User: The target is a DUF4268 domain-containing protein.

Target sequence: MFSKEESRQLRELFWTSFGKSFPRKWVLYDTKIKGFSFKFHFDTKTAFVTLDVEEDLENRIKHWEKLESLKSILKEDYLPDAIFEEEFLLDNGKEISRIYVPLEQKVSIHNKNTWQEVMEFFNDKMDKFEMFFEDYADILKDD

Starting minibinder: DDDDDDFLLKIEYDEDDDEVHYSSRGADGLSREEIYSQFAIFLNAFGDEMSDAAKEELLEVIRELQ

Predicted starting complex, target first:
């Protein structure tokens, strides 16, 4: 039911509101490890937080092996619902490796009634994801 | 309008010009961390729709806030 312009305005409003409601310094792109980035994702069907590895295949495999070795720790102490996808295909055809935590409830960026729940989910799960990353950053940086 | 009067920092990407535009009302009351957060979240949300050049310009703004 929303025009292209209306949909873009809703996206702008959501992300502006999230930044105002939770004005902390999220790591996101600034992980200090090449190819690693954290992202928030929210569209008309799903919301999730993710740690992405975007790098040439050789380096991506090395990074992923380290992440896999920490899988039990991540799931037991931080994010029980984390899903590991070594081969995740982006819409543009690029293959990355991704660890993500999906929001189980039905949400949509076109439905403002779901926005508060999504913002609280983003704040809670990304905080835990970043704690994991900070706790294990030295291991992840090593060859 | 009411939305314009309530915001302190608004960020937009203009695809036609390949430029990031931003405006503020009362941004003097925002901390450096709050401004950083809004720019970083914008890059997260809209970065895939931006050219590499536009993303680099946005990253330069973010780096100056750190």
């Amino acid at each position: 039911m929303f025009s292209k312009e209306e949909s873009r305005q809703l996206r702008e409003l959501f992300w502006t509101s999230f930044g105002k409601s939770f004005p902390r310094k999220w790591v996101l792109y600034d992980t200090k490890i090449k190819g690693f980035s954290f992202k928030f994702h929210f569209d008309t069907k799903t919301a999730f937080v993710t740690l992405d590895v975007e790098e040439d295949l050789e380096n991506r495999i090395k990074h992923w092996e380290k992440l896999e070795s920490l899988k039990s720790i991540l799931k037991e102490d931080y994010l029980p619902d984390a899903i590991f996808e070594e081969e995740f295909l982006l819409d543009n055809g690029k293959e990355i490796s991704r660890i993500y935590v999906p929001l189980e409830q039905k949400v949509s960026i076109h439905n403002k009634n779901t926005w508060q729940e999504v913002m609280e989910f983003f704040n809670d799960k990304m905080d835990k994801f970043e704690m994991f990353f900070e706790d294990y950053a030295d291991i992840l940086k090593d060859d | 309008d009411d939305d314009d009067d309530d915001f302190l920092l608004k960020i937009e990407y203009d695809e036609d010009d390949d430029e990031v535009h931003y405006s503020s009302r009362g941004a003097d009351g925002l901390s450096r961390e709050e401004i950083y957060s809004q720019f970083a979240i914008f890059l997260n949300a809209f970065g895939d729709e931006m050219s590499d050049a536009a993303k680099e310009e946005l990253l330069e703004v973010i780096r100056e806030l750190q």

Model: All structures and binding effects here are computational judgments from a model of the interface, not measurements.

User: What does E33A+I41N do to the starting binder in the first round?

Model: Predicted affinity decreases. In the binder's first helix, E33 lies against target K25 and I41 against target W15 and F18. A33 makes no consistent contact, N41 only grazes target L28, and the binder shifts position. A polar amide probably suits that aromatic patch poorly, though the substitutions are not separated. The starting design remains the incumbent.

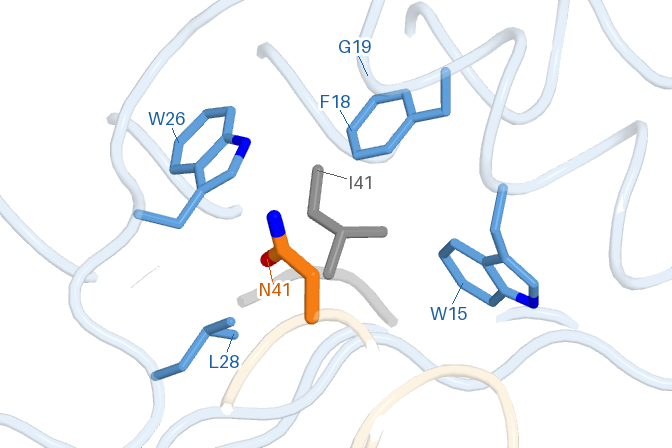
I41N beside target W15, F18 and L28, with the old side chain gray, the new one orange and target residues blue. The close-ups each come from a single predicted structure, whose polar contacts are dashed; only those that persist from model to model count as bonds in the text.

User: What about A45L, further along that helix?

Model: It is strongly disfavored by the calculation. Binder A45 rests on target W15 and makes a backbone hydrogen bond to target R11. With leucine, the model cannot place the binder reliably, which suggests too little room for a bulky side chain.

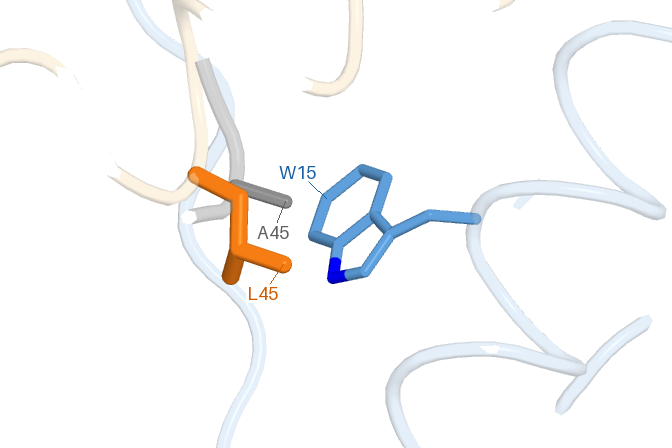
A45L with target W15.

User: And A45F+E49D?

Model: Computed binding goes down sharply, again with no dependable complex. Phenylalanine may crowd target W15, as leucine seems to. Aspartate also shortens binder E49, which forms a salt bridge with target R11, so either substitution could contribute.

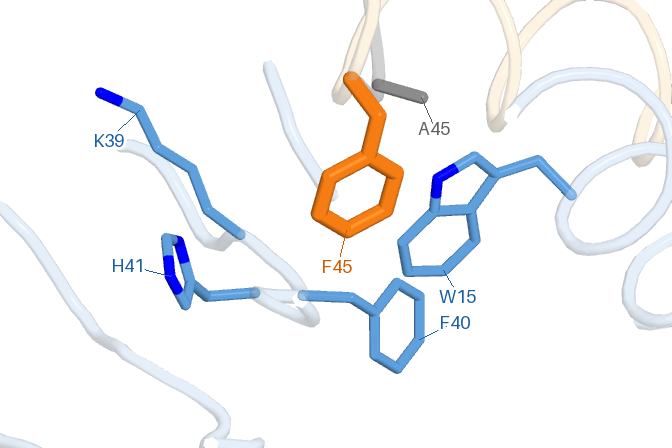
A45F with target W15, K39, F40 and H41.

User: How does E34D+N44L fare?

Model: The modelled interaction gets much weaker, and the binder's placement becomes uncertain. In the incumbent, binder E34 touches target P23, while binder N44 lies against target F40 and hydrogen-bonds to its backbone. A leucine side chain cannot make that bond, a plausible cost, although the pair leaves the cause open.

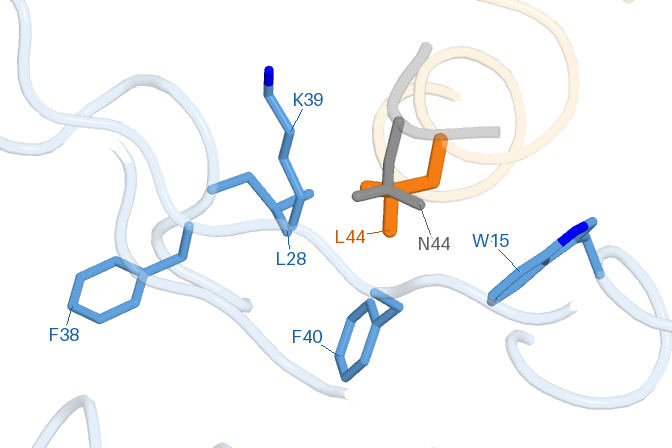
N44L with target W15, K39 and F40.

User: What happens with E49Q?

Model: Predicted binding is weaker. Binder E49 loses its salt bridge to target R11, and glutamine finds no lasting partner. Since the side chains are similar in size, the missing negative charge is the likely reason. The incumbent stays.

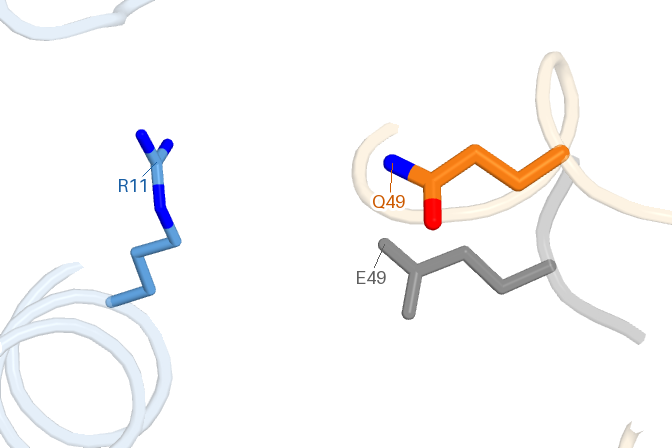
E49Q with target R11.

User: And E34D by itself?

Model: Computed binding goes down. The shorter aspartate hardly reaches target P23, and binder S37 and Q38 lose their packing against target P23 and G19, despite new contacts from binder Y36 and Q66. Reach seems to matter here. The drop is smaller than with E34D+N44L, implying that N44L adds a penalty in that pair.

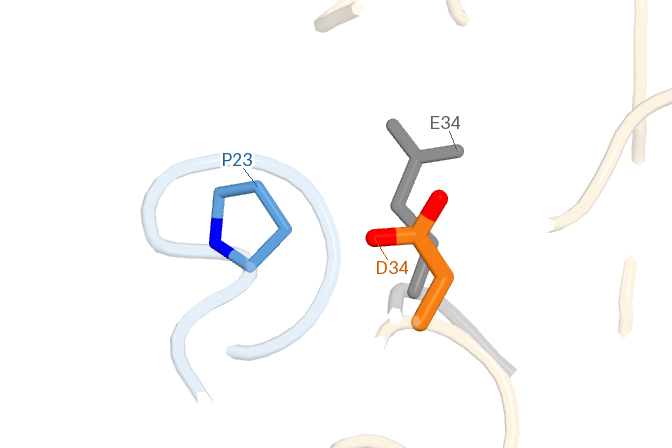
E34D with target P23.

User: What does the next round, D2L+I41L, bring?

Model: Predicted affinity increases, and this becomes the incumbent. Binder L41 meets target F18 and F40, where isoleucine meets W15 and F18. In the binder's opening loop, L2 touches target S17, whereas D2 has no regular partner. Binder E15 also gains a salt bridge to target R8. Leucine may fit the aromatic patch better while staying hydrophobic, but the credit belongs to the pair.

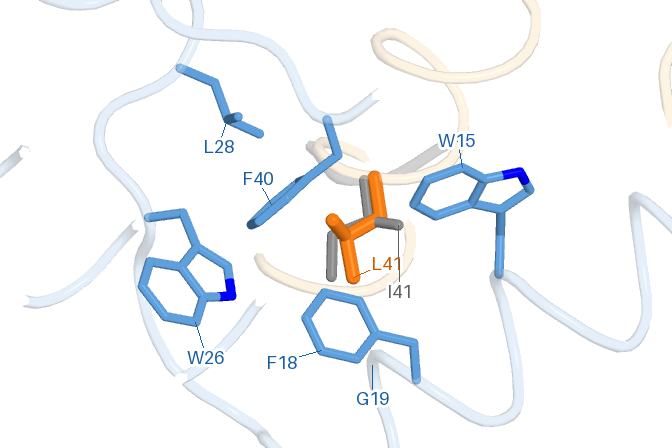
I41L with target W15, F18, W26 and F40.

User: On that incumbent, what about Q38H+L59A+Q66M?

Model: The calculation disfavors it. Binder H38 touches target T16, G19 and K20 but lacks glutamine's hydrogen bond to the T16 backbone. In the binder's second helix, A59 gives up leucine's contact with target Y29. At the binder's end, M66 trades a hydrogen bond to target D30 for contact with target K25. The salt bridge from binder E15 to target R8 also goes. Any of these losses could matter.

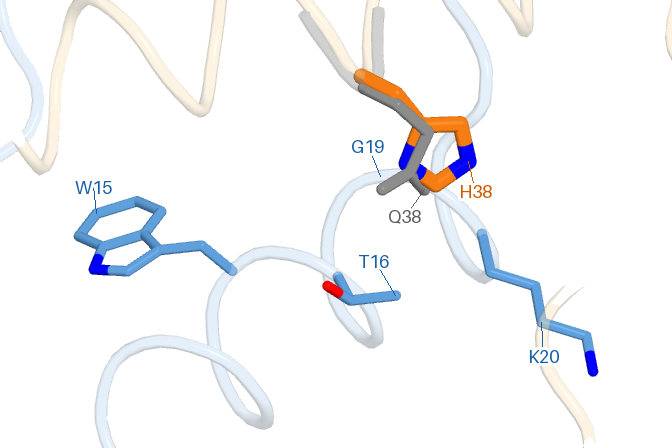
Q38H with target T16, G19 and K20.

User: And L59R?

Model: The modelled interaction gets stronger, so L59R is carried forward. Binder R59 lies against target Y29, just as leucine does, and the contacts alone do not explain the gain. Arginine's long chain and flat, charged tip can suit an aromatic ring, but that is an inference.

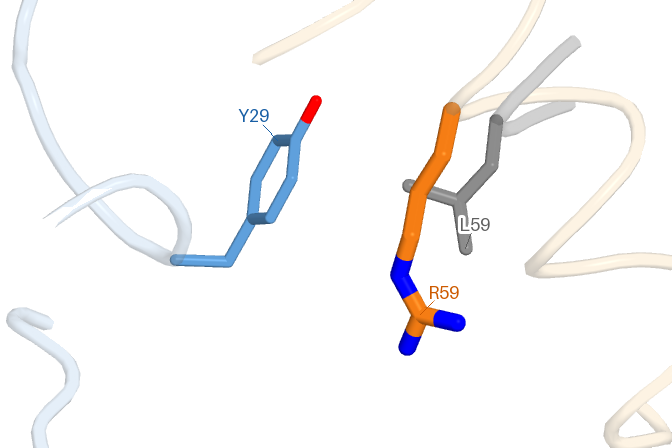
L59R with target Y29.

User: What comes of D3L+Q38M+A45G?

Model: Computed binding goes up, making this the new incumbent. Binder M38 loses glutamine's hydrogen bond but covers target K20 as well as T16 and G19. Binder G45 keeps the backbone bond to target R11 without alanine's contact with target W15. Neither residue at binder position 3 holds a contact.

The binder's first strand also engages: I11 meets target T16, binder E12 meets target E12, and Y13 makes a backbone hydrogen bond to target R8. This comes despite binder I62 parting from target Y29 and binder Q66 from target D30. Glycine might let the binder settle closer, but no substitution is isolated.

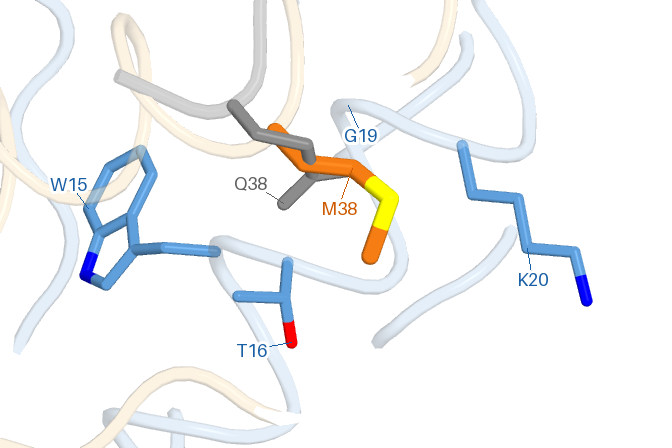
Q38M with target T16, G19 and K20.

User: How about L2Q+E12H+E15D?

Model: Predicted affinity is essentially unchanged, and the incumbent stays. Binder H12 replaces a like-charge pairing with a hydrogen bond to target E12, which looks helpful but brings no net gain. Binder D15 keeps the salt bridges to target K4 and R8. By now binder L2 only brushes target L10 and K112, so Q2 has little contact to lose.

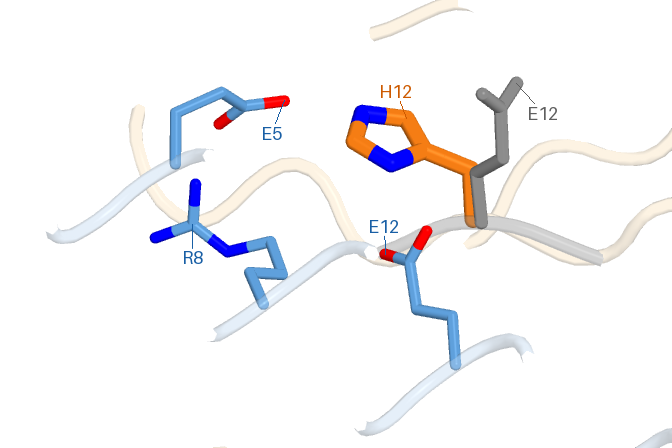
E12H with target E5, R8 and E12.

User: What does G45D do?

Model: Predicted binding is weaker. Binder D45 replaces glycine's backbone bond with a salt bridge to target R11, and it touches and hydrogen-bonds to target W15. However, binder S37 loses its hold on target G19 and P23, and binder L41 leaves G19. As with leucine and phenylalanine, the likely problem is size: the side chain may nudge the helix out of place even while making attractive contacts.

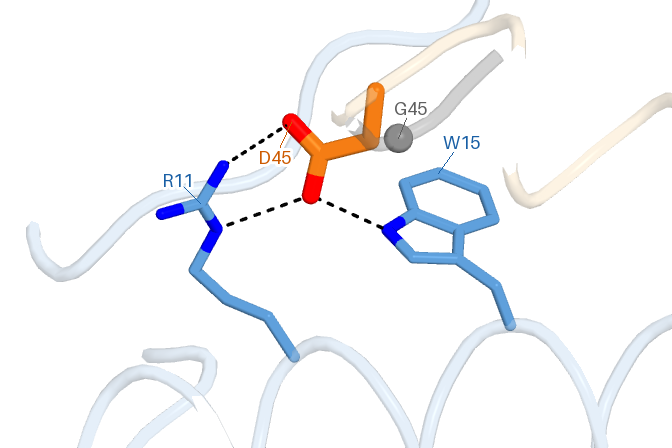
G45D with target R11 and W15.

User: And L30K, in the loop before the first helix?

Model: Predicted affinity decreases steeply. Binder L30 lies against target K20, whereas lysine makes no stable contact, and binder L41 again loses target G19. Leucine can cover the hydrocarbon stretch of K20, while another positive charge would probably be repelled. The substitution is not kept.

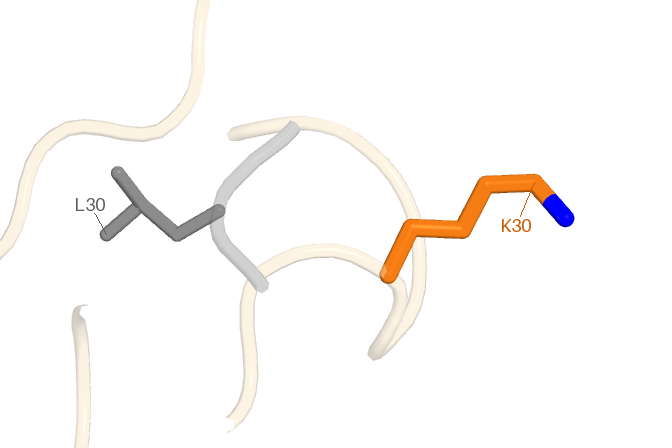
L30K, with the old binder laid onto the new pose and no target residue near enough to draw.

User: What about L8P+E34V+E57K?

Model: Computed binding holds about level, leaving the incumbent in place. Binder P8 sits against target K20, which L8 only skims, and binder V34 touches K20 as well as target P23. Binder position 57 has no consistent contact either way. Binder L3 and F7 gain contacts, but binder L30 loses target K20 and binder E33 loses target R24, so the changes may cancel.

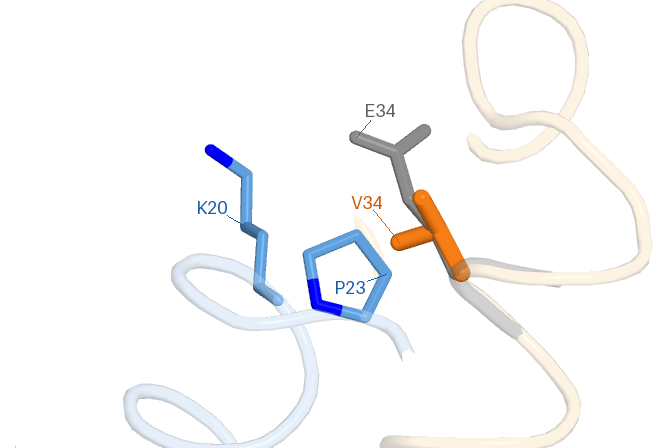
E34V with target K20 and P23.

User: And E34V+E49D+E64A?

Model: The modelled interaction is about as strong as before, so nothing is carried forward. Binder V34 again touches target K20 and P23, while binder L30, E33 and Y13 lose contacts. Valine is short too, so the trouble with aspartate at 34 may be lost nonpolar contact more than length. Binder position 64 has no steady partner. Binder D49 preserves the salt bridge to target R11, which hints that phenylalanine is the main problem in A45F+E49D.

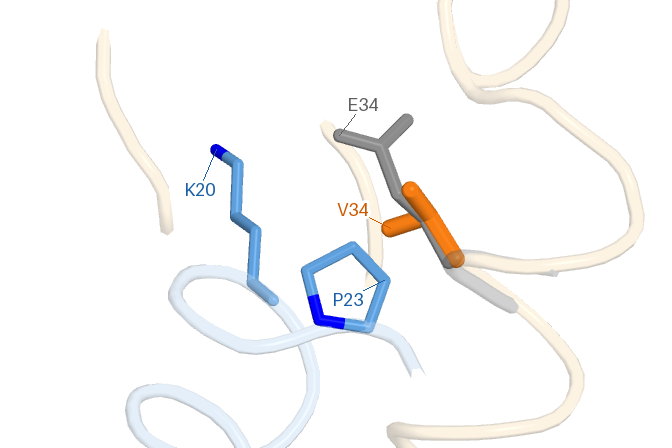
E34V with target K20 and P23.

User: What does E12S+Q66E do?

Model: The calculation disfavors it heavily, and no trustworthy binding arrangement emerges. In the incumbent, binder E12 rests against target E12 despite their like charges, and binder Q66 lightly touches target K25 and D30. Serine may give up useful packing, or E66 may repel target D30, but the cause is unresolved.

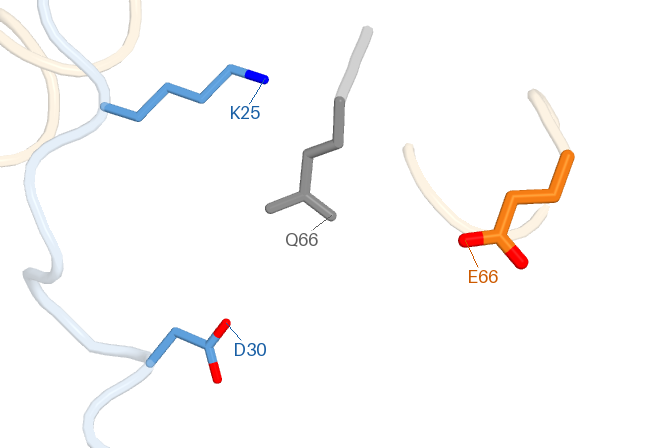
Q66E with target K25 and D30, the variant laid onto the earlier design's pose.

User: Which design is best overall?

Model: It is the incumbent carrying D2L+D3L+Q38M+I41L+A45G+L59R. Its predicted binding is far stronger than the starting design's, and its interface is modelled with confidence.

Final sequence: DLLDDDFLLKIEYDEDDDEVHYSSRGADGLSREEIYSMFALFLNGFGDEMSDAAKEELREVIRELQ

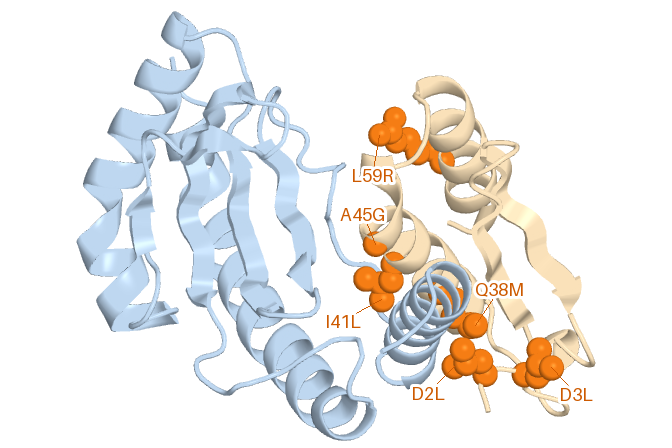
The whole final complex, with the target pale blue, the binder pale orange and side chains that differ from the start as orange spheres.

User: What does this target want from a binder?

Model: The predictions favor a closely seated first helix with a hydrophobic center. Binder L41 contacts target W15, F18, G19, W26 and F40, supported by binder F46 against target R8, R11, E12 and W15, and binder M38 across target T16, G19 and K20. Binder position 45 does best when tiny, as glycine or alanine, with its backbone bonded to target R11. Binder N44 supplies an amide for the backbone of target F40.

Around that center, the predictions favor an acid at binder 49 for target R11. The best design also pairs binder E15 with target K4 and R8, and binder D48 with target K39, though their contributions are not isolated. Leucine at binder 30 suits target K20, glutamate or valine at binder 34 maintains contact with target P23, and arginine at binder 59 is preferred to leucine against target Y29.

The calculations argue against larger side chains at binder 45, lysine at 30, aspartate at 34 and removing the charge at 49. With less certainty, since they appear only in combinations, they also argue against a polar residue at 41, leucine at 44 and the E12S+Q66E pair. A new hydrogen bond or salt bridge is not expected to help if it unseats the helix.